# Designing a nanobody against Rotaria kinesin light chain

The target, kinesin light chain from Rotaria: MDDYSKALEFYEKTHKIYEKALPPNHPDLAIPYNNIAAVHYKMNNYSKALEFYEKSHQIFEKALPTNHPDLATSYNNIASVYNDMGDYSKALEFYEKDLEITKNVLPPNHPDLAISYNNIGLLYDDMGDYSKALKFHETALAIRKESLPPEHPAIKRSIDNIASVKQKM

The starting nanobody, numbered sequentially along its chain: QVQLAETGGGLVQPGGARTLSCAASESISRFSVLGWYRQAPGKPRELVAEILFGGITNYGDSLKGRFTISRDNAANTVNLQMNNLAPEDTALYYCNAQWWRLKDFADYWGQGTQVTVSS

A model of the two together, with the target as the first chain:
């Protein structure tokens, strides 16, 4: 708890430094907001996390092309907060925006593409749609197997997710 | 694919110093956390130091003051300066980077570089 308060103080200082050092609309101005949001998310302060992820997202939208991978990451993070708040319809909307970018812009074995599929799988699992959850988790595993050694933690995570979903079916 | 490559390990005398460097295949400005971990034989992996975006640092217990983490944006590296090394600092040192994504595992690890402090 006290470490999070110190982190927030230092991230606010970092934001001020970046404002002085970077031109207006530079996409790195979004980074302090993203860090502040991540701390609030870890504290289960989802309303605050969403506020700061949206501030970060607005900067990225102004500064970056519509198909930029940093926008995909921003969509993923907004969706993840909505998922943990239980707003599954909003979570799916933003995860689909994330996947649209990662699927079309990134190489087919890119780790962010696998994360996009995995997180939609987690969302469908939370919604109780285990058939769709399994399909998305199997896709994430297939991507990870193409580029990662068999003992990689990401592969183990995908295998565990598949096993967990299958047990609920 | 994010690749991390550690350099700077090797044999060092007690009381000596060493700088480890980690090069990333992506711009280091795109990671939310960059860090160094170590694992001695038979022990769990432990945090040595981490640096968050904007230079905020966190250190493992009892390592603050001897170890300093920094980022070098020009070289695209994250560095660990280690001073006053002792035999208990002997370990395999790993670079770690956390990507900006939530929910799923977005941690990336290097292969590690061995630091051995003679007894």
């Amino acid at each position: 708890m006290d470490d999070y308060s110190k982190a927030l103080e230092f991230y606010e200082k970092t934001h001020k430094i970046y404002e002085k050092a970077l031109p207006p609309n530079h996409p790195d101005l979004a980074i302090p907001y993203n860090n502040i949001a991540a701390v609030h998310y870890k504290m289960n302060n989802y309303s605050k996390a969403l506020e700061f992820y949206e501030k970060s997202h607005q900067i990225f939208e102004k500064a970056l092309p519509t198909n930029h991978p940093d926008l995909a990451t921003s969509y993923n993070n907004i969706a993840s907060v909505y998922n943990d708040m239980g707003d599954y319809s909003k979570a799916l909307e933003f995860y689909e925006k994330d996947l649209e970018i990662t699927k079309n812009v990134l190489p087919p074995n890119h780790p962010d593409l696998a994360i996009s599929y995995n997180n939609i799988g987690l969302l469908y699992d939370d919604m109780g749609d285990y058939s769709k959850a399994l399909k998305f988790h199997e896709t994430a595993l297939a991507i990870r197997k193409e580029s990662l050694p068999p003992e990689h933690p990401a592969i183990k995570r995908s295998i565990d997710n598949i096993a967990s979903v299958k047990q609920k079916m | 694919q994010v690749q991390l490559a550690e350099t700077g390990g090797g044999l060092v005398q007690p009381g000596g110093a060493r700088t480890l460097s980690c090069a990333a295949s992506e711009s280091i400005s795109r990671f939310s956390v960059l860090g160094w971990y170590r694992q001695a034989p038979g022990k769990p992996r432990e945090l040595v130091a981490e640096i968050l975006f904007g230079g905020i640092t966190n250190y493992g217990d009892s390592l603050k003051g001897r170890f300093t983490i920094s980022r070098d944006n020009a070289a695209n590296t994250v560095n660990l300066q280690m001073n006053n090394l002792a035999p208990e600092d002997t370990a395999l040192y790993y670079c770690n980077a956390q990507w900006w994504r939530l929910k799923d595992f977005a941690d990336y690890w290097g292969q590690g570089t061995q630091v051995t402090v003679s007894s």

Every structure and binding outcome here is a computed prediction, not a measurement.

## L102I, K103R and D104Y

Do the CDR3 mutations L102I, K103R and D104Y leave affinity intact? No, predicted affinity drops.

Originally, the binder's L102 nestles against target Y41, Y53, N77 and S80, while its K103 and D104 form salt bridges with target D84 and R144, respectively. The variant cannot be placed reliably. Losing the acid at 104 is a plausible cause, though no mutation is tested alone. The starting nanobody remains the template, the best design so far.

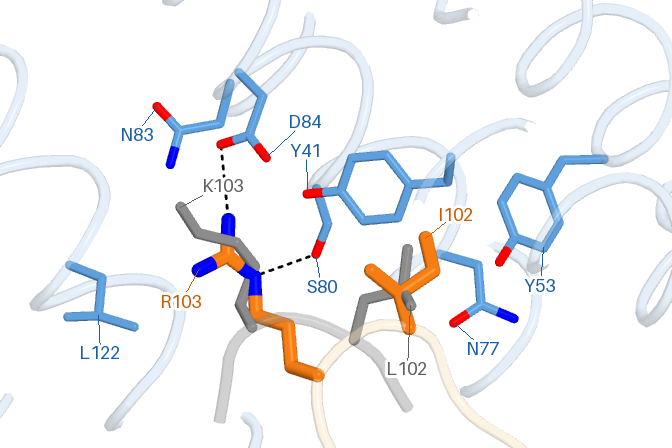
L102I and K103R near target Y41, Y53 and D84, with old side chains gray, new ones orange and target residues blue. Each close-up shows one of several predicted models, with close polar atoms joined by dashes; only those that persist from model to model count as bonds in the text.

## L52V, F53G and L102D

Up, down or flat: where does binding go after L52V, F53G and L102D? Down, in the prediction.

The binder's L52 and F53, in CDR2, only graze target Y11, whereas its L102 lies against target tyrosines. No dependable pose emerges, but burying a charge beside those rings is probably costly, and glycine may loosen CDR2. The template stays.

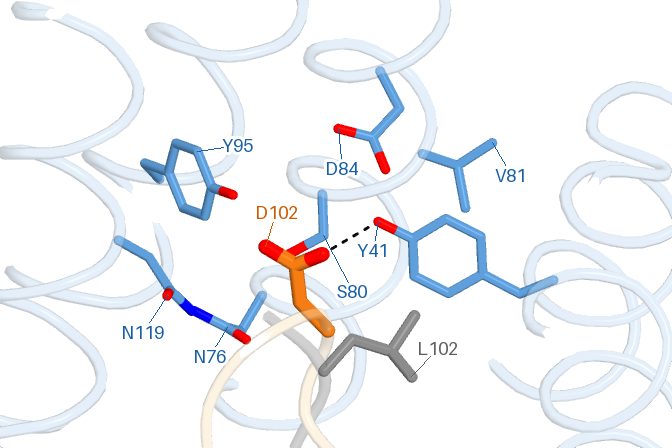
L102D near target Y41, S80 and D84.

## S29E

Which binds more strongly, the S29E variant or the template? The variant, according to the prediction.

In CDR1, S29 has no stable partner, but E29 makes a backbone hydrogen bond with target N35. CDR2 shifts too: binder F53 gains target V39 and K42, and binder I56 trades target F10 and Y11 for D3. Binder W99 loses its hydrogen bond to target D112. Since the glutamate forms no salt bridge, the benefit may come from reseating the loops. S29E is carried forward.

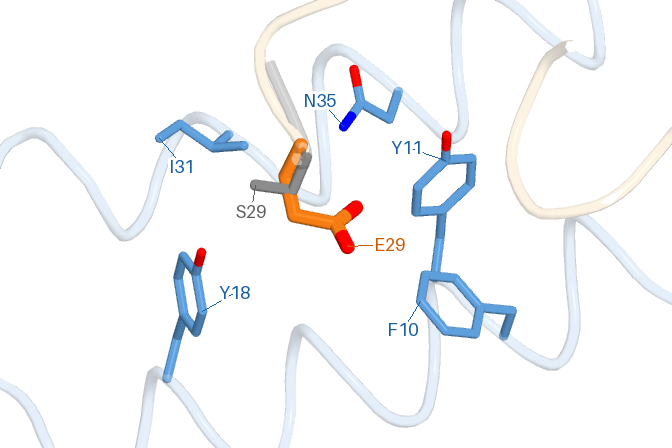
S29E near target I31 and N35, with the old binder laid onto the new pose.

## F105L and A106G

Does affinity survive F105L and A106G in CDR3 unchanged? No, it is predicted to fall.

Binder F105 rests against target R157; leucine keeps only the backbone hydrogen bond. Glycine gives up alanine's faint contact with target P111 and I115, and binder E29 loses its bond to target N35. Either the missing ring or a floppier loop could be responsible. Neither mutation is kept.

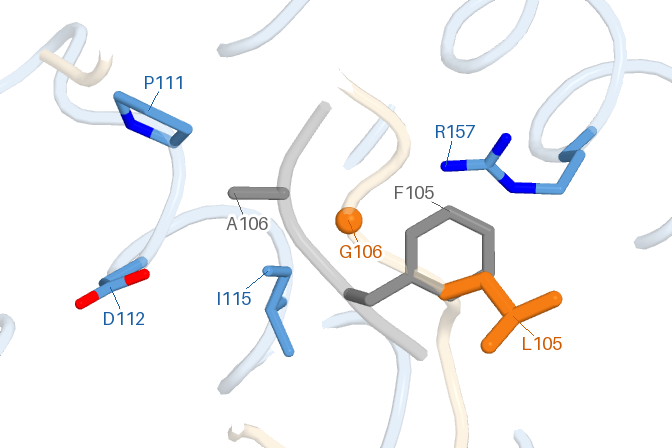
F105L and A106G beside target P111, I115 and R157.

## G54S and R101K

Does binding rise, fall or hold after G54S and R101K? Predicted binding falls sharply.

In CDR2, G54 makes a backbone hydrogen bond with target Y11. In CDR3, R101 bridges the target acids D98 and D112 and hydrogen-bonds to target T73. Lysine keeps the charge but lacks arginine's broad fan of hydrogen-bond donors. That may be the problem, although the variant's pose is uncertain and serine could contribute. The template stands.

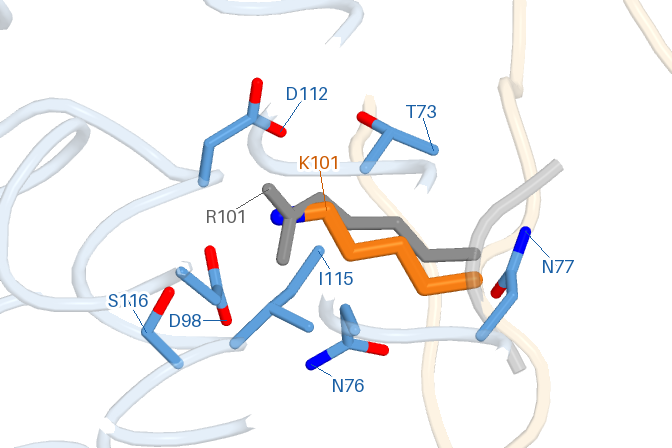
R101K among target T73, D98 and D112.

## I56L, R101E and L102Y

Rank the I56L, R101E and L102Y variant against the template: which binds more strongly? The template, by a wide predicted margin.

With no trustworthy pose, we reason from the old contacts. Glutamate at binder 101 would face the like charges of target D98 and D112, tyrosine at 102 may crowd target Y41 and Y53, and leucine at 56 may fit differently against target D3 and Y4. All are discarded.

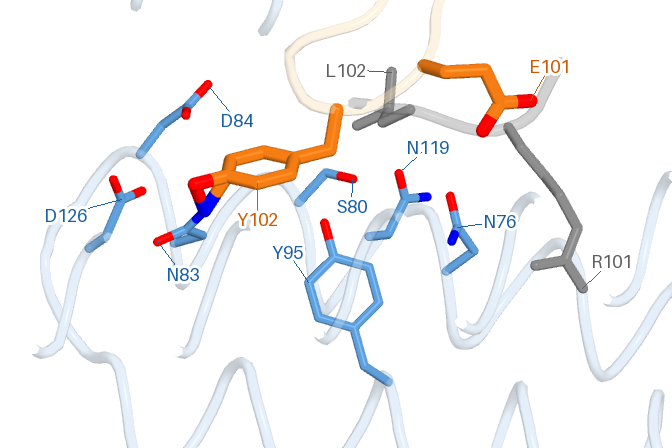
L102Y and R101E with target N76, S80 and Y95.

## L102I and F105Y

Do L102I and F105Y leave affinity where it was? No, predicted affinity actually increases.

Binder I102 keeps leucine's packing partners, though a backbone bond to target N119 drops out here. Binder Y105 preserves both the packing and the backbone bond with target R157, and adds another hydrogen bond to it. The new hydroxyl is a tempting explanation, but isoleucine may also help; evidently L102I can be tolerated without K103R and D104Y. Both mutations join the template.

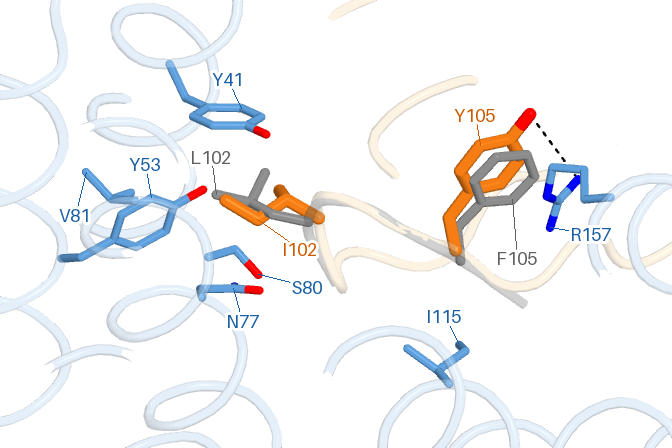
L102I and F105Y with target Y41, Y53 and R157.

## G54F, D104S and Y105V

Up, down or flat after G54F, D104S and Y105V? Computed binding goes far down.

Binder F54 finds target Y4 and A7. However, serine at binder 104, while still hydrogen-bonding to target N118 and N119, forfeits aspartate's salt bridges to target R144 and R157. Binder V105 also lets go of that second arginine. These CDR3 losses probably outweigh anything the new ring offers, and the template is unchanged.

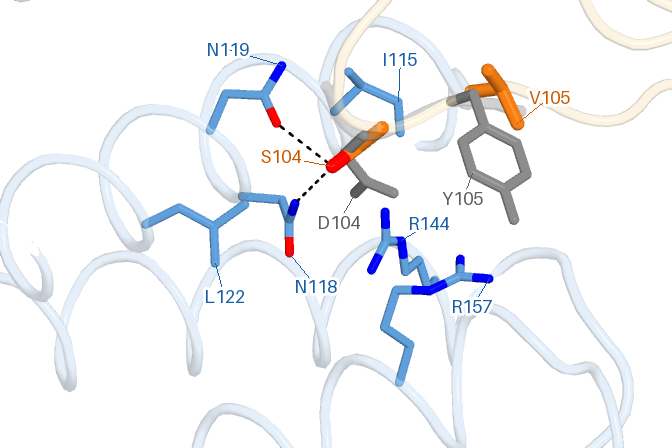
D104S and Y105V near target N118, R144 and R157.

## R101Y, D104V and D107K

Which holds the target better, the template or a variant with R101Y, D104V and D107K? The template is predicted to be much stronger.

Each mutation removes a complementary charge from CDR3: R101 pairs with target D98 and D112, D104 with target R144 and R157, and D107 with target R157. The variant has no reliable pose, plausibly because this charge pattern is dismantled. It is set aside.

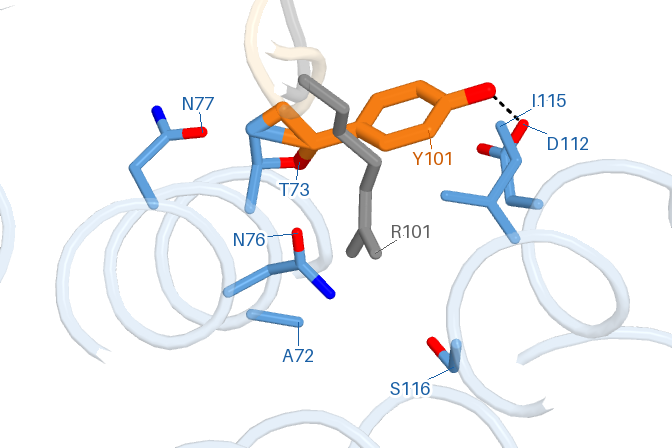
R101Y near target T73, D112 and I115.

## R30K, S32N and G54F

Is affinity the same after R30K, S32N and G54F? No, modelled affinity rises.

In CDR1, K30 retains arginine's contact with target I31 and salt bridge to target D70, while position 32 still has no steady partner. In CDR2, F54 exchanges glycine's backbone bond for packing against target Y4, A7, Y11 and V39. Binder W99 also regains target D112, and binder W100 reaches target D70. Covering the hydrophobic patch with phenylalanine seems the likeliest benefit, though it is not isolated. All three mutations enter the template.

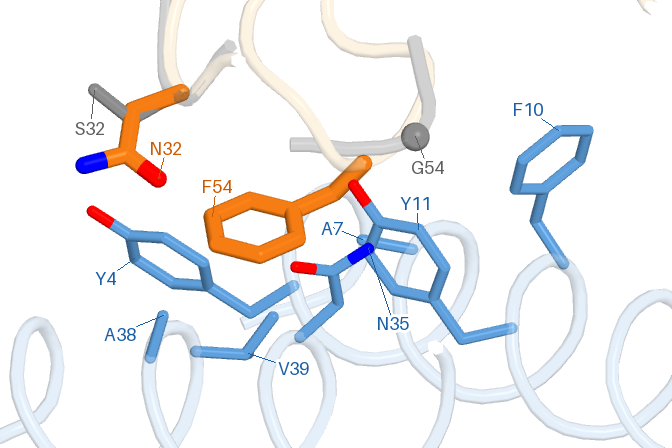
G54F and S32N with target Y4, A7, Y11 and V39.

## W100T and D104Q

Is binding up, down or flat with W100T and D104Q? Steeply down, as predicted by the model.

The large ring of binder W100 spreads over target I31, N34, F60, D70 and T73, a surface threonine could hardly cover. Glutamine at binder 104 cannot form salt bridges with the target arginines. Either loss could explain the result, and no convincing pose separates them. We keep the template.

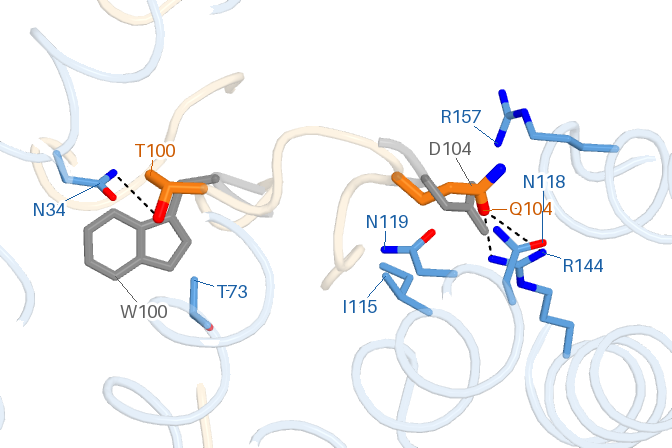
D104Q and W100T with target N34, T73, R144 and R157.

## F54L and D104S

How does a variant with F54L and D104S rank against the template? Its predicted binding is far weaker.

Binder L54 holds target A7, Y11 and V39 but misses Y4. Binder S104 retains only target I115, losing both the salt bridges and the hydrogen bonds. Serine has now accompanied a large drop twice, which suggests that the charge matters. Neither mutation is adopted.

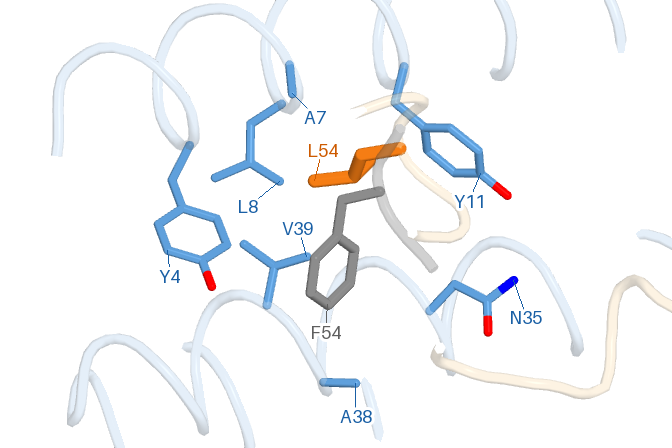
F54L among target Y4, A7, Y11 and V39.

## F54W and D104Q

Do F54W and D104Q preserve affinity? No, computed affinity drops heavily.

Despite its size, binder W54 keeps only target A7, so a bigger ring need not fit better. Binder Q104 still lies against target I115 and N118, but without aspartate's hydrogen bonds or salt bridges. Polarity alone appears insufficient there. The template remains.

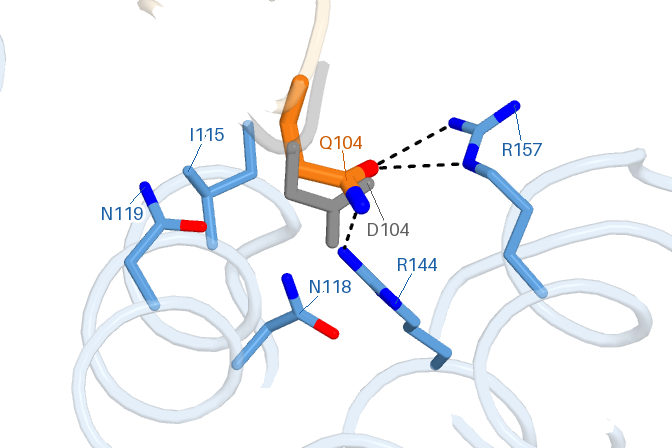
D104Q beside target I115, N118, R144 and R157.

## E29S, F54L and I102L

Which way does binding move, if at all, after E29S, F54L and I102L? Far down, in the model.

Restoring binder S29 loses the backbone bond to target N35, and binder L54 holds only target A7. Binder L102 keeps its packing but loses a backbone bond to target N76, while binder Y105 loses a hydrogen bond to target R157. Small losses across all three loops may add up. The variant is dropped.

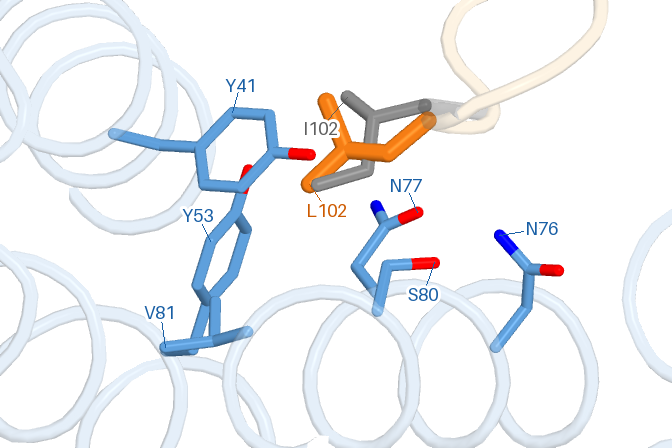
I102L among target Y41, Y53, N76 and N77.

## K30A, F54P and I102V

Set K30A, F54P and I102V against the template: which design is stronger? The prediction favors the template.

Binder A30 gives up target D70 and I31. Binder P54 meets target F10 and Y11 instead of the wider patch, and the shorter V102 keeps its backbone bonds but no longer reaches target Y53 or S80. Each loss could contribute, and none of the mutations is retained.

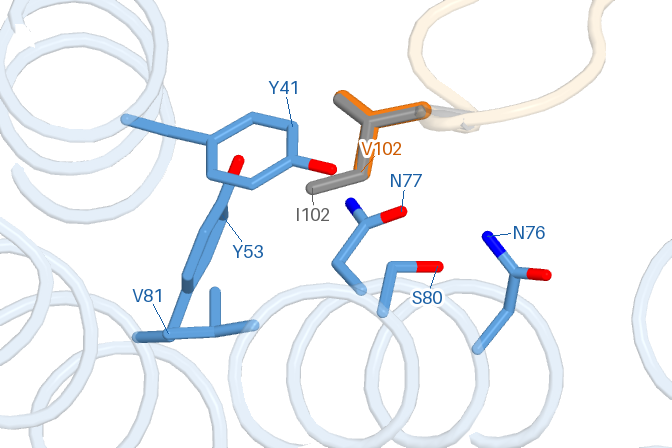
I102V near target Y41, Y53 and S80.

## K30D, V33I and F54L

Is affinity intact after K30D, V33I and F54L? No, predicted affinity plunges.

The variant's placement is unresolved, but aspartate at binder 30 would turn attraction to target D70 into repulsion. Leucine at 54 covers less than phenylalanine in earlier variants. Binder V33 has no stable target contact, so contacts say nothing about V33I. The template holds.

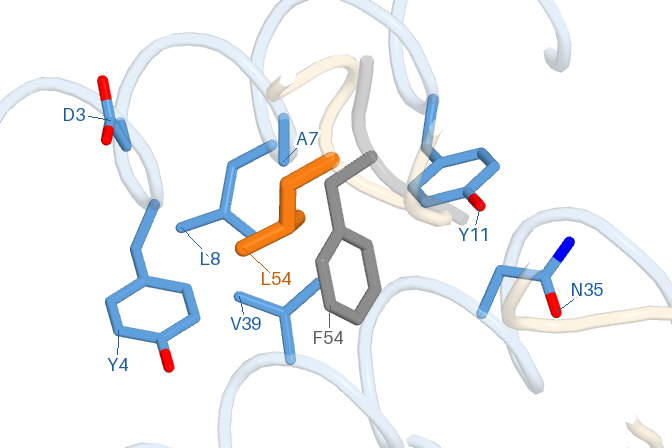
F54L near target Y4, Y11 and V39, with the variant laid onto the template's pose.

## What does this target want from a binder?

The best design carries S29E, R30K, S32N, G54F, L102I and F105Y. It is predicted to bind far better than the start, with a confidently modelled interface.

Its sequence: QVQLAETGGGLVQPGGARTLSCAASESIEKFNVLGWYRQAPGKPRELVAEILFFGITNYGDSLKGRFTISRDNAANTVNLQMNNLAPEDTALYYCNAQWWRIKDYADYWGQGTQVTVSS

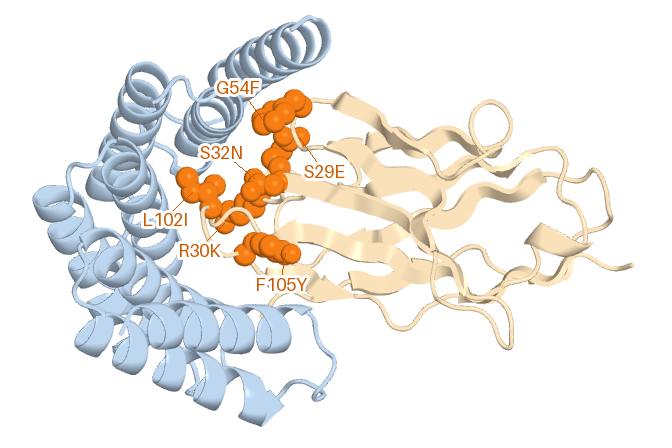
The final complex, with the target pale blue, the binder pale orange and side chains that differ from the start as orange spheres.

The predictions favor an interface carried by CDR3: a broad aromatic at 100, arginine at 101 for target D98 and D112, and isoleucine at 102 against target Y41 and Y53. The loop continues with lysine at 103 for target D84, aspartate at 104 for target R144 and R157, and tyrosine at 105 against target R157. Backbone bonds to target N76, N77 and N119 fasten it in place.

In the other loops, they favor glutamate at 29, a positive charge at 30 facing target D70, and phenylalanine at 54 on the target patch of Y4, A7, Y11 and V39.

They disfavor replacing binder R101, even with lysine, neutralizing D104, removing or reversing the charge at 30, and losing the rings at 100 or 105. Aspartate, tyrosine or valine at 102, and leucine, proline or tryptophan in place of F54, also appear only in variants predicted to be weaker. Only S29E is tested alone, so the other preferences remain inferences from grouped mutations and modelled contacts.